Scientist: The target is a bAvd-like domain-containing protein from the Parcubacteria group, possibly just one domain of it: MPVFIHLKELYISWHSKFYKFPKTSKFSIGTKIDSLFVYSIEQVSLANITYNIEKLGHIKIALSSIDTLKVFLQIAWELGLVETKHYSELSEKIDVVGKMLGGWYGQTLKQNSPAKAREK

The starting binder is this nanobody: QVQLVESGGGLVQAGGSLRLSCAASGATGIMDLMTWFRQAPGKEREFVAAVGEDGDEETYLPSVKGRFTISRDNAKNTVYLQMSSLKPEDTAVYYCGGLLVTRTPRPVPRFYWGQGTQVTVSS

The predicted pose of the binder on its target:
């Protein structure tokens, strides 16, 4: 799934710089950002293995997590914790991920398998 | 727990109109997505329409777009499907569906189905 690959690459990029954060930022905003990345990956992974309409819930949670992640990354950049070049790269890729998740949500909704609604 | 109950189905002549309703009870909040699906005899269940929690994000099966309108009333936790210009191929059991993402620190998505209501369009 392309969105998973994009998220994984984003996290690896983020993580390569995260460990260099000062202690006061690392264990506050740094940990929050890291957790949002991991949570987004988790929800996309759950969506990949979930059948039918139930997949939508995981995609929606991932979208919400990505929106929150964008906010905290911008704050980290404004605090000087993330260099402008790196922030620009992360922000651009996060926007791509957001668009991919939105498209996946809509496609899943319209093309949902009629597998008898996965037998309640 | 959460229950979805459809009503408004029936027999109607081609070209006619029907309004389906689906009330959600037992939910701890507004449903994140409300949907309609339908299943004709011997066929697989297919998506018909969906609407987001704000009432704006309407999505339709192409063959019903322009003829069917989905809407919701969050105060009543109810979704509607206004069907017009009905055709014999619209004959099916119509199922209400709803997505609830829990409002807990660890959100969990749950999807609920109604029991269905029969719509029969005579030629």

Where do they meet?

Colleague: On a mostly helical surface of the target. I number each chain sequentially, without an antibody numbering scheme. The binder's CDR3 lays Leu99, Val101, Pro107, Pro109 and Phe111 along the target helix spanning Ile53 to Ile61. Framework Phe37 also touches target Ile53, and Asp32 in CDR1 forms a salt bridge with target Lys60. Framework Phe47, with Ala50 and Thr59 in CDR2, covers the target's Leu109 and Lys110. Every structure and binding outcome here comes from computation rather than experiment.

Scientist: Each trial is compared with the best design so far, the parent sequence. What does D32S do in CDR1?

Colleague: Predicted binding is essentially unchanged. Serine still touches target Lys60 but cannot form the salt bridge, and binder Thr59 loses its contacts with target Leu109 and Lys110. Those interactions seem to contribute little in this setting. The starting design remains the parent sequence.

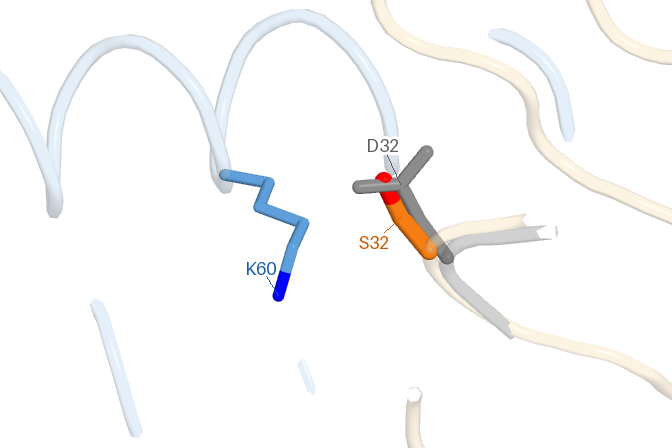
D32S beside target Lys60, with the old side chain in gray, the new one in orange and target residues in blue. Dashes in these pictures mark polar contacts in a single prediction; a bond that most other predictions lack is treated as absent in the text.

Scientist: What about T59D, in CDR2?

Colleague: Predicted binding is greatly improved. Threonine rests against target Leu109 and Lys110, whereas aspartate forms a salt bridge with Lys110. Pairing with the lysine's positive charge is apparently worth more than the threonine's packing. T59D is carried forward.

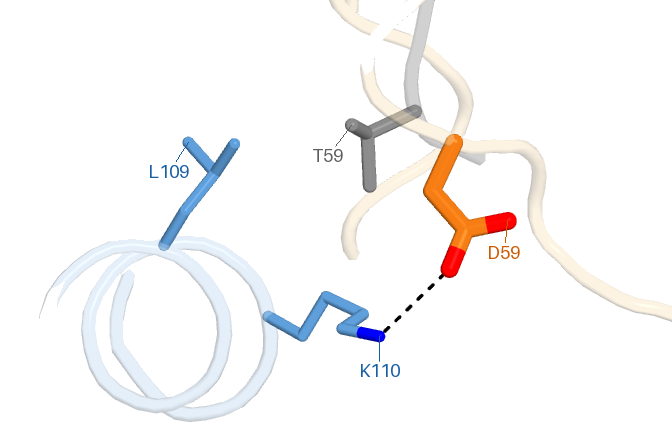
T59D with target Leu109 and Lys110.

Scientist: And G52E, in the same loop?

Colleague: It improves predicted binding. Glycine, lacking a side chain, makes no lasting contact. Glutamate reaches target Lys60 for a salt bridge and also hydrogen-bonds to target Tyr105, which probably accounts for the gain. The parent sequence now carries T59D and G52E.

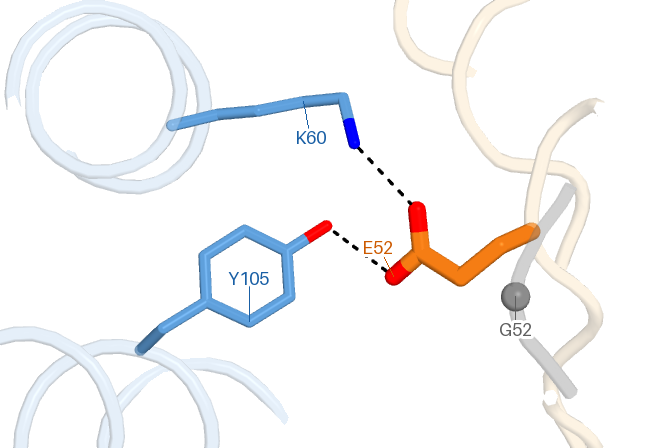
G52E with target Lys60 and Tyr105.

Scientist: How does P107I fare in CDR3?

Colleague: Predicted binding stays about the same. The proline touches target Ile61, while isoleucine finds no steady partner. Elsewhere, binder Phe111 gains a backbone hydrogen bond with target Glu54. The two changes may offset each other, or both may be minor. The mutation is not kept.

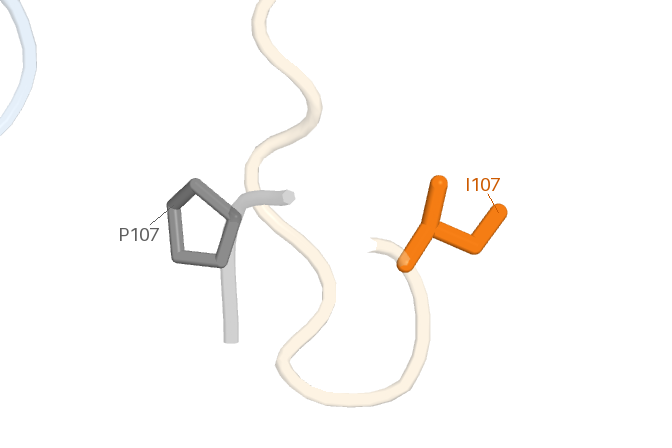
P107I, with the old binder laid onto the new pose and no target residue near enough to draw.

Scientist: Further along CDR3, what happens with F111L?

Colleague: Predicted binding is sharply reduced. In the parent sequence, Phe111 lies against target Ile53 and Leu56. With leucine, the binder cannot be placed reliably on the target. Leucine is still hydrophobic, so the size or flat shape of the ring probably matters.

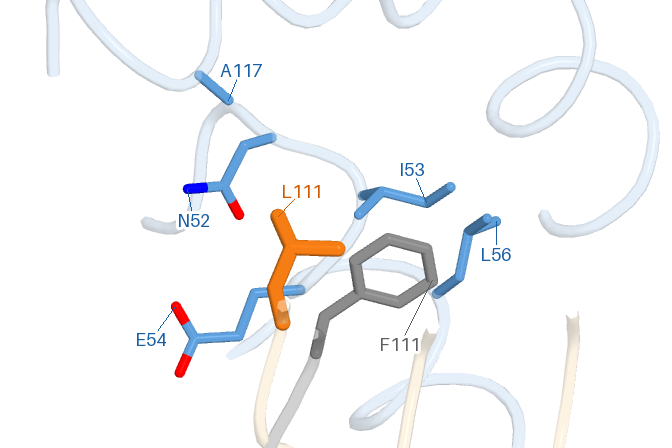
F111L with target residues including Ile53, Glu54 and Leu56.

Scientist: What does F111R give?

Colleague: A large reduction in predicted binding, again with no trustworthy model of the complex. Arginine might seem a partner for target Glu54, but it replaces a ring resting on two nonpolar side chains, where a charge is likely costly to bury.

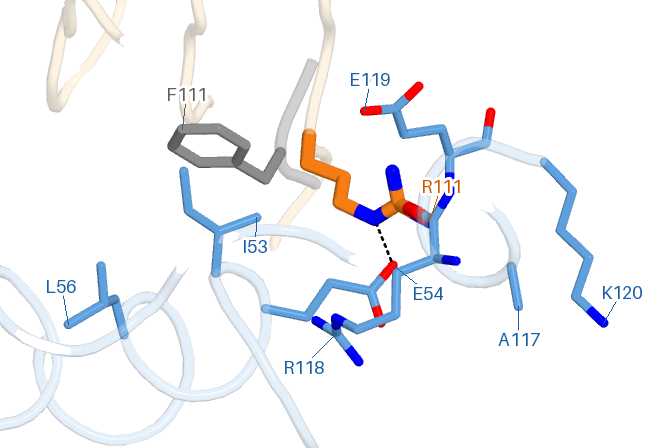
F111R with target Ile53, Glu54, Leu56 and Ala117 through Lys120.

Scientist: And F111H?

Colleague: Predicted binding is greatly reduced here too. Histidine touches target Glu54 in place of Ile53 and Leu56, and binder Phe37 loses its contact with target Leu109. A smaller, more polar ring evidently cannot stand in. Together, these mutations suggest a need for a side chain that is both aromatic and nonpolar, and Phe111 stays.

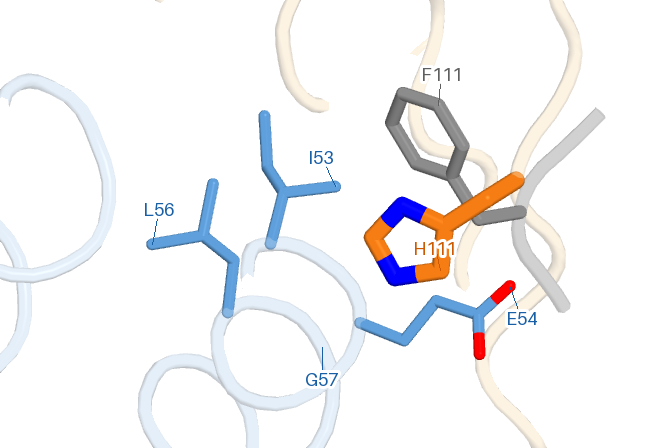
F111H with target Ile53, Glu54, Leu56 and Gly57.

Scientist: What is the result of P109F, also in CDR3?

Colleague: Predicted binding is reduced. Binder Pro109 sits against target Gly57, His58 and Ile61, and phenylalanine keeps those contacts while adding Glu54. Binder Pro107 also reaches target Tyr39, but binder Glu52 loses its hydrogen bond to target Tyr105. Touching more residues need not mean a better fit. The cost may lie in that lost bond, or in giving up proline's restraint on the loop backbone.

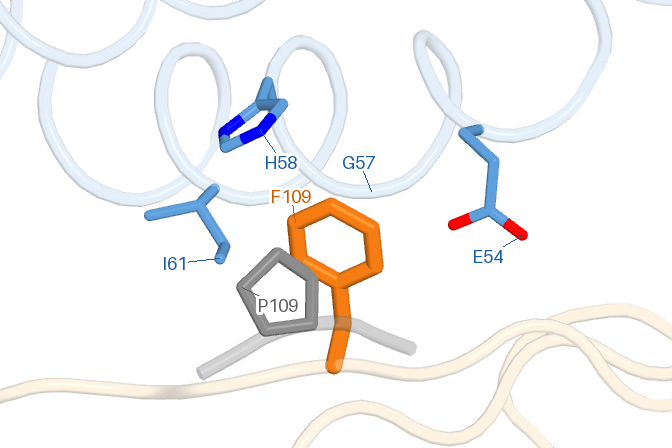
P109F with target Glu54, Gly57, His58 and Ile61.

Scientist: Back in CDR1, how about L33S?

Colleague: That reduces predicted binding. Leucine only grazes target Leu56, Tyr105 and Leu109, while serine hydrogen-bonds to Tyr105. Binder Thr35 gains contact with target Leu109 as binder Phe37 loses it. One reading is that even loose nonpolar filling suits this patch better than a hydroxyl, which must shed water to make its bond. Leu33 is retained.

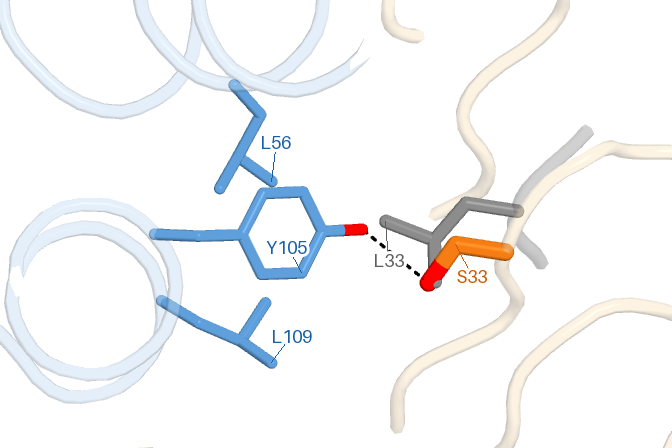
L33S with target Leu56, Tyr105 and Leu109.

Scientist: What comes of L99K, in CDR3?

Colleague: Predicted binding is strongly reduced. Leu99 nestles against target Leu56 and Gly57, and the lysine variant yields no dependable binding arrangement. A charged tip plausibly fits this nonpolar spot less well than leucine's branched end, and nearby target Lys60 could repel it.

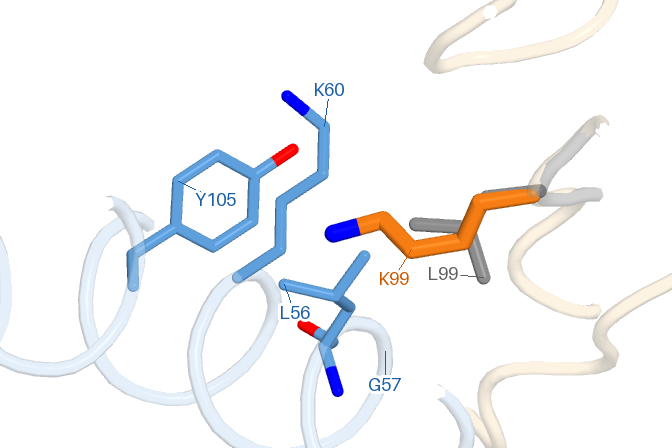
L99K laid onto the parent sequence's pose, with target Leu56, Gly57, Lys60 and Tyr105.

Scientist: How does P109M compare with the parent sequence?

Colleague: Its predicted binding is greatly reduced. Where proline fits against target Gly57, His58 and Ile61, methionine leaves the complex too uncertain to assign contacts. As with phenylalanine, being hydrophobic is not enough, which points to proline's compact shape or rigidity.

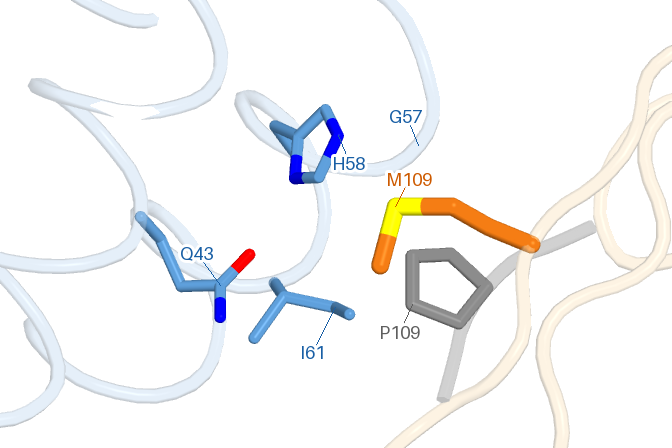
P109M with target Gln43, Gly57, His58 and Ile61.

Scientist: And V101F, in the same loop?

Colleague: Predicted binding is improved. Valine touches only target Ile61, but phenylalanine spreads across Gly57, Lys60 and Ile61. A glycine leaves the helix surface open, and the ring may exploit that space along with the lysine's hydrocarbon stem. Binder Asp32 regains its salt bridge to target Lys60, which is missing in the parent sequence, and binder Arg106 meets target Tyr39. Binder Glu52 loses its hydrogen bond to target Tyr105, so the net gain may reflect several adjustments. V101F joins T59D and G52E in the parent sequence.

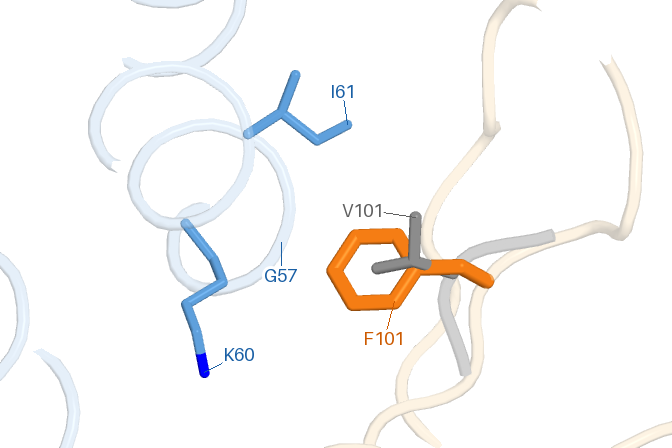
V101F with target Gly57, Lys60 and Ile61.

Scientist: What does E58T do in CDR2?

Colleague: It leaves predicted binding about unchanged. Neither side chain engages the target consistently. The hydrogen bond between binder Glu52 and target Tyr105 returns, while binder Leu99 loses touch with target Leu56, with no clear net effect. Glu58 stays.

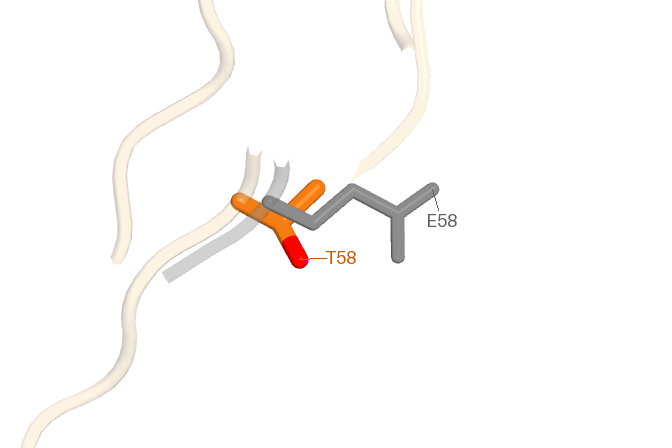
E58T, with no target residue close enough to draw.

Scientist: What about P105E, in CDR3?

Colleague: Predicted binding is effectively unchanged. Binder Pro105 has no stable contact with the target, and neither does the glutamate. Extra negative charge appears to bring nothing without a partner, and the mutation is set aside.

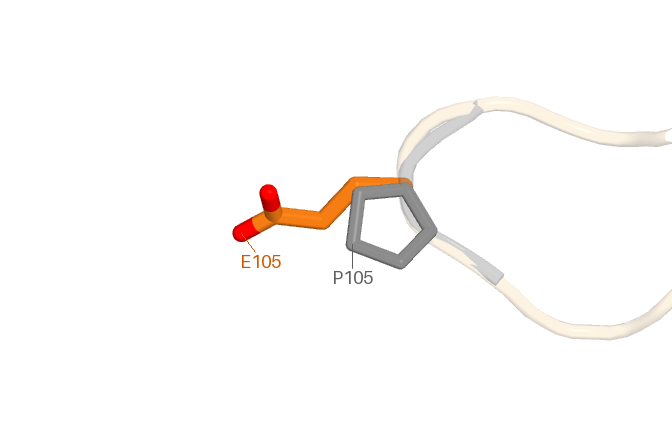
P105E, with no target residue within drawing range.

Scientist: How does T35A turn out, in CDR1?

Colleague: There is no real change in predicted binding. Threonine just brushes target Leu109, and alanine makes no steady contact. Binder Phe37 also loses its contact with that leucine, suggesting that neither touch is essential. The parent sequence keeps Thr35.

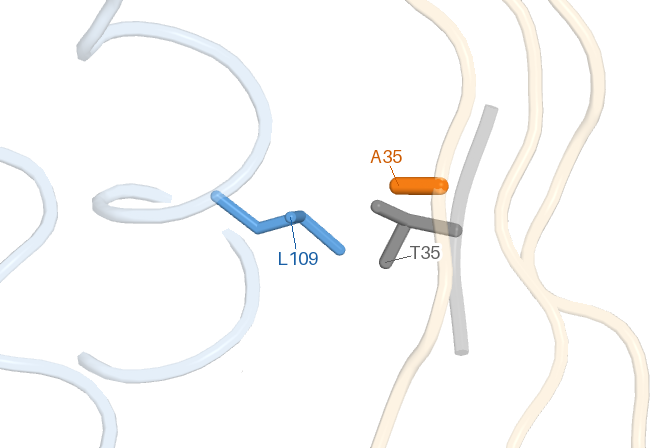
T35A with target Leu109.

Scientist: What happens with P109L in CDR3?

Colleague: Predicted binding is sharply reduced. Leucine keeps the proline's contacts with target Gly57 and Ile61 but trades His58 for Lys60. Meanwhile, binder Leu99 loses target Gly57, and binder Phe101 loses both Gly57 and Lys60. The leucine seems to disturb its neighbors' packing. All the replacements tried here are larger and more flexible than proline, so either property could be responsible.

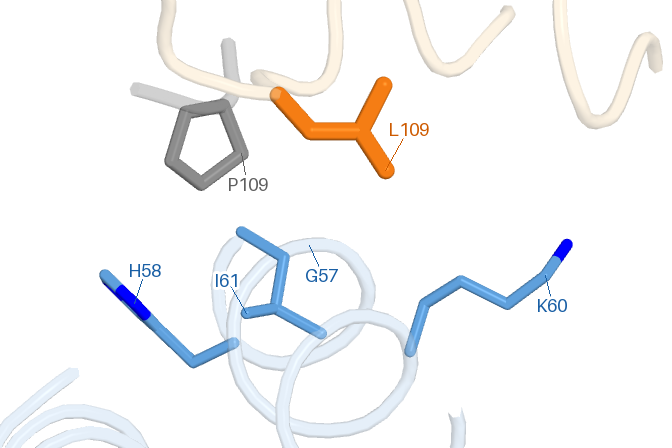
P109L with target Gly57, His58, Lys60 and Ile61.

Scientist: And T35D, in CDR1?

Colleague: It greatly reduces predicted binding, and no convincing docked structure emerges. Since alanine is tolerated, losing the threonine's light contact with target Leu109 is unlikely to be the cause. More probably, aspartate puts an unpaired charge in a sheltered place beside that leucine.

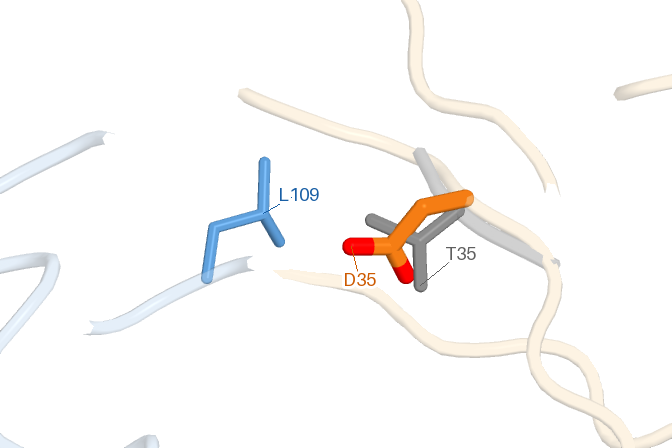
T35D laid onto the parent sequence's pose, with target Leu109.

Scientist: What is the outcome of L99V, in CDR3?

Colleague: Predicted binding is greatly reduced. Leucine reaches target Leu56 and Gly57, whereas the valine variant has no reliable placement. Valine is nonpolar but shorter, and it branches nearer the backbone. Taken with the lysine result, this suggests that the position needs both leucine's reach and its hydrophobicity.

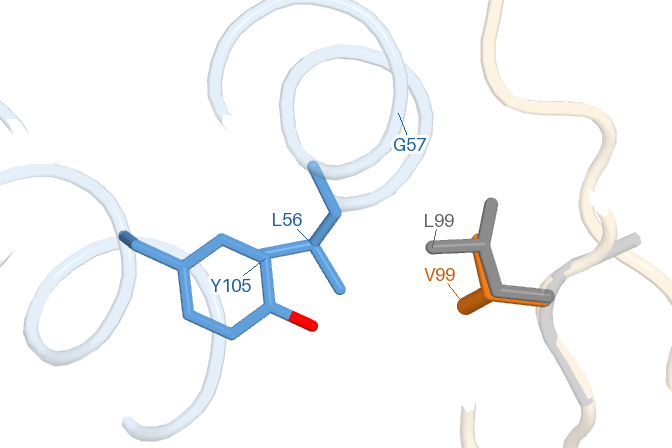
L99V laid onto the parent sequence's pose, with target Leu56, Gly57 and Tyr105.

Scientist: Which design comes out best overall?

Colleague: The one carrying G52E, T59D and V101F: QVQLVESGGGLVQAGGSLRLSCAASGATGIMDLMTWFRQAPGKEREFVAAVEEDGDEEDYLPSVKGRFTISRDNAKNTVYLQMSSLKPEDTAVYYCGGLLFTRTPRPVPRFYWGQGTQVTVSS

Its predicted binding is greatly improved over the start, and its interface is modelled with confidence.

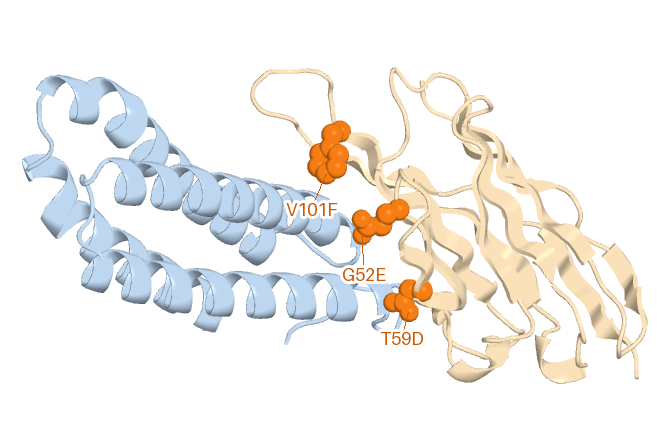
The whole final complex, with the target in pale blue, the binder in pale orange and the side chains changed by G52E, T59D and V101F as orange spheres.

Scientist: So what does this target want from a binder?

Colleague: The predictions favor a closely fitted nonpolar core over the target helix from Ile53 to Ile61. CDR3 supplies leucine at 99, a broad aromatic ring at 101, proline at 109 and phenylalanine at 111. In the final model, binder Leu33, Phe37 and Phe47 cover target Leu109, while binder Phe37 and Trp113 meet target Ile53, though no trial tests those framework residues.

Around that core, they favor acidic side chains placed to reach the target's lysines: binder Asp59 for Lys110 and binder Glu52 for Lys60. Binder Asp32 also pairs with Lys60, although serine does about as well in the starting design. Binder Arg106 forms a salt bridge with target Glu42, whose value is untested.

They disfavor a charge at binder position 99 or 111, an aspartate at 35, a serine at 33, and larger side chains in place of Pro109. Even conservative swaps such as L99V and F111L carry a large predicted cost. The mutations tried at binder positions 58, 105 and 107 make little difference. The predicted gains come from preserving the core's shape, extending its packing and giving each added charge a partner.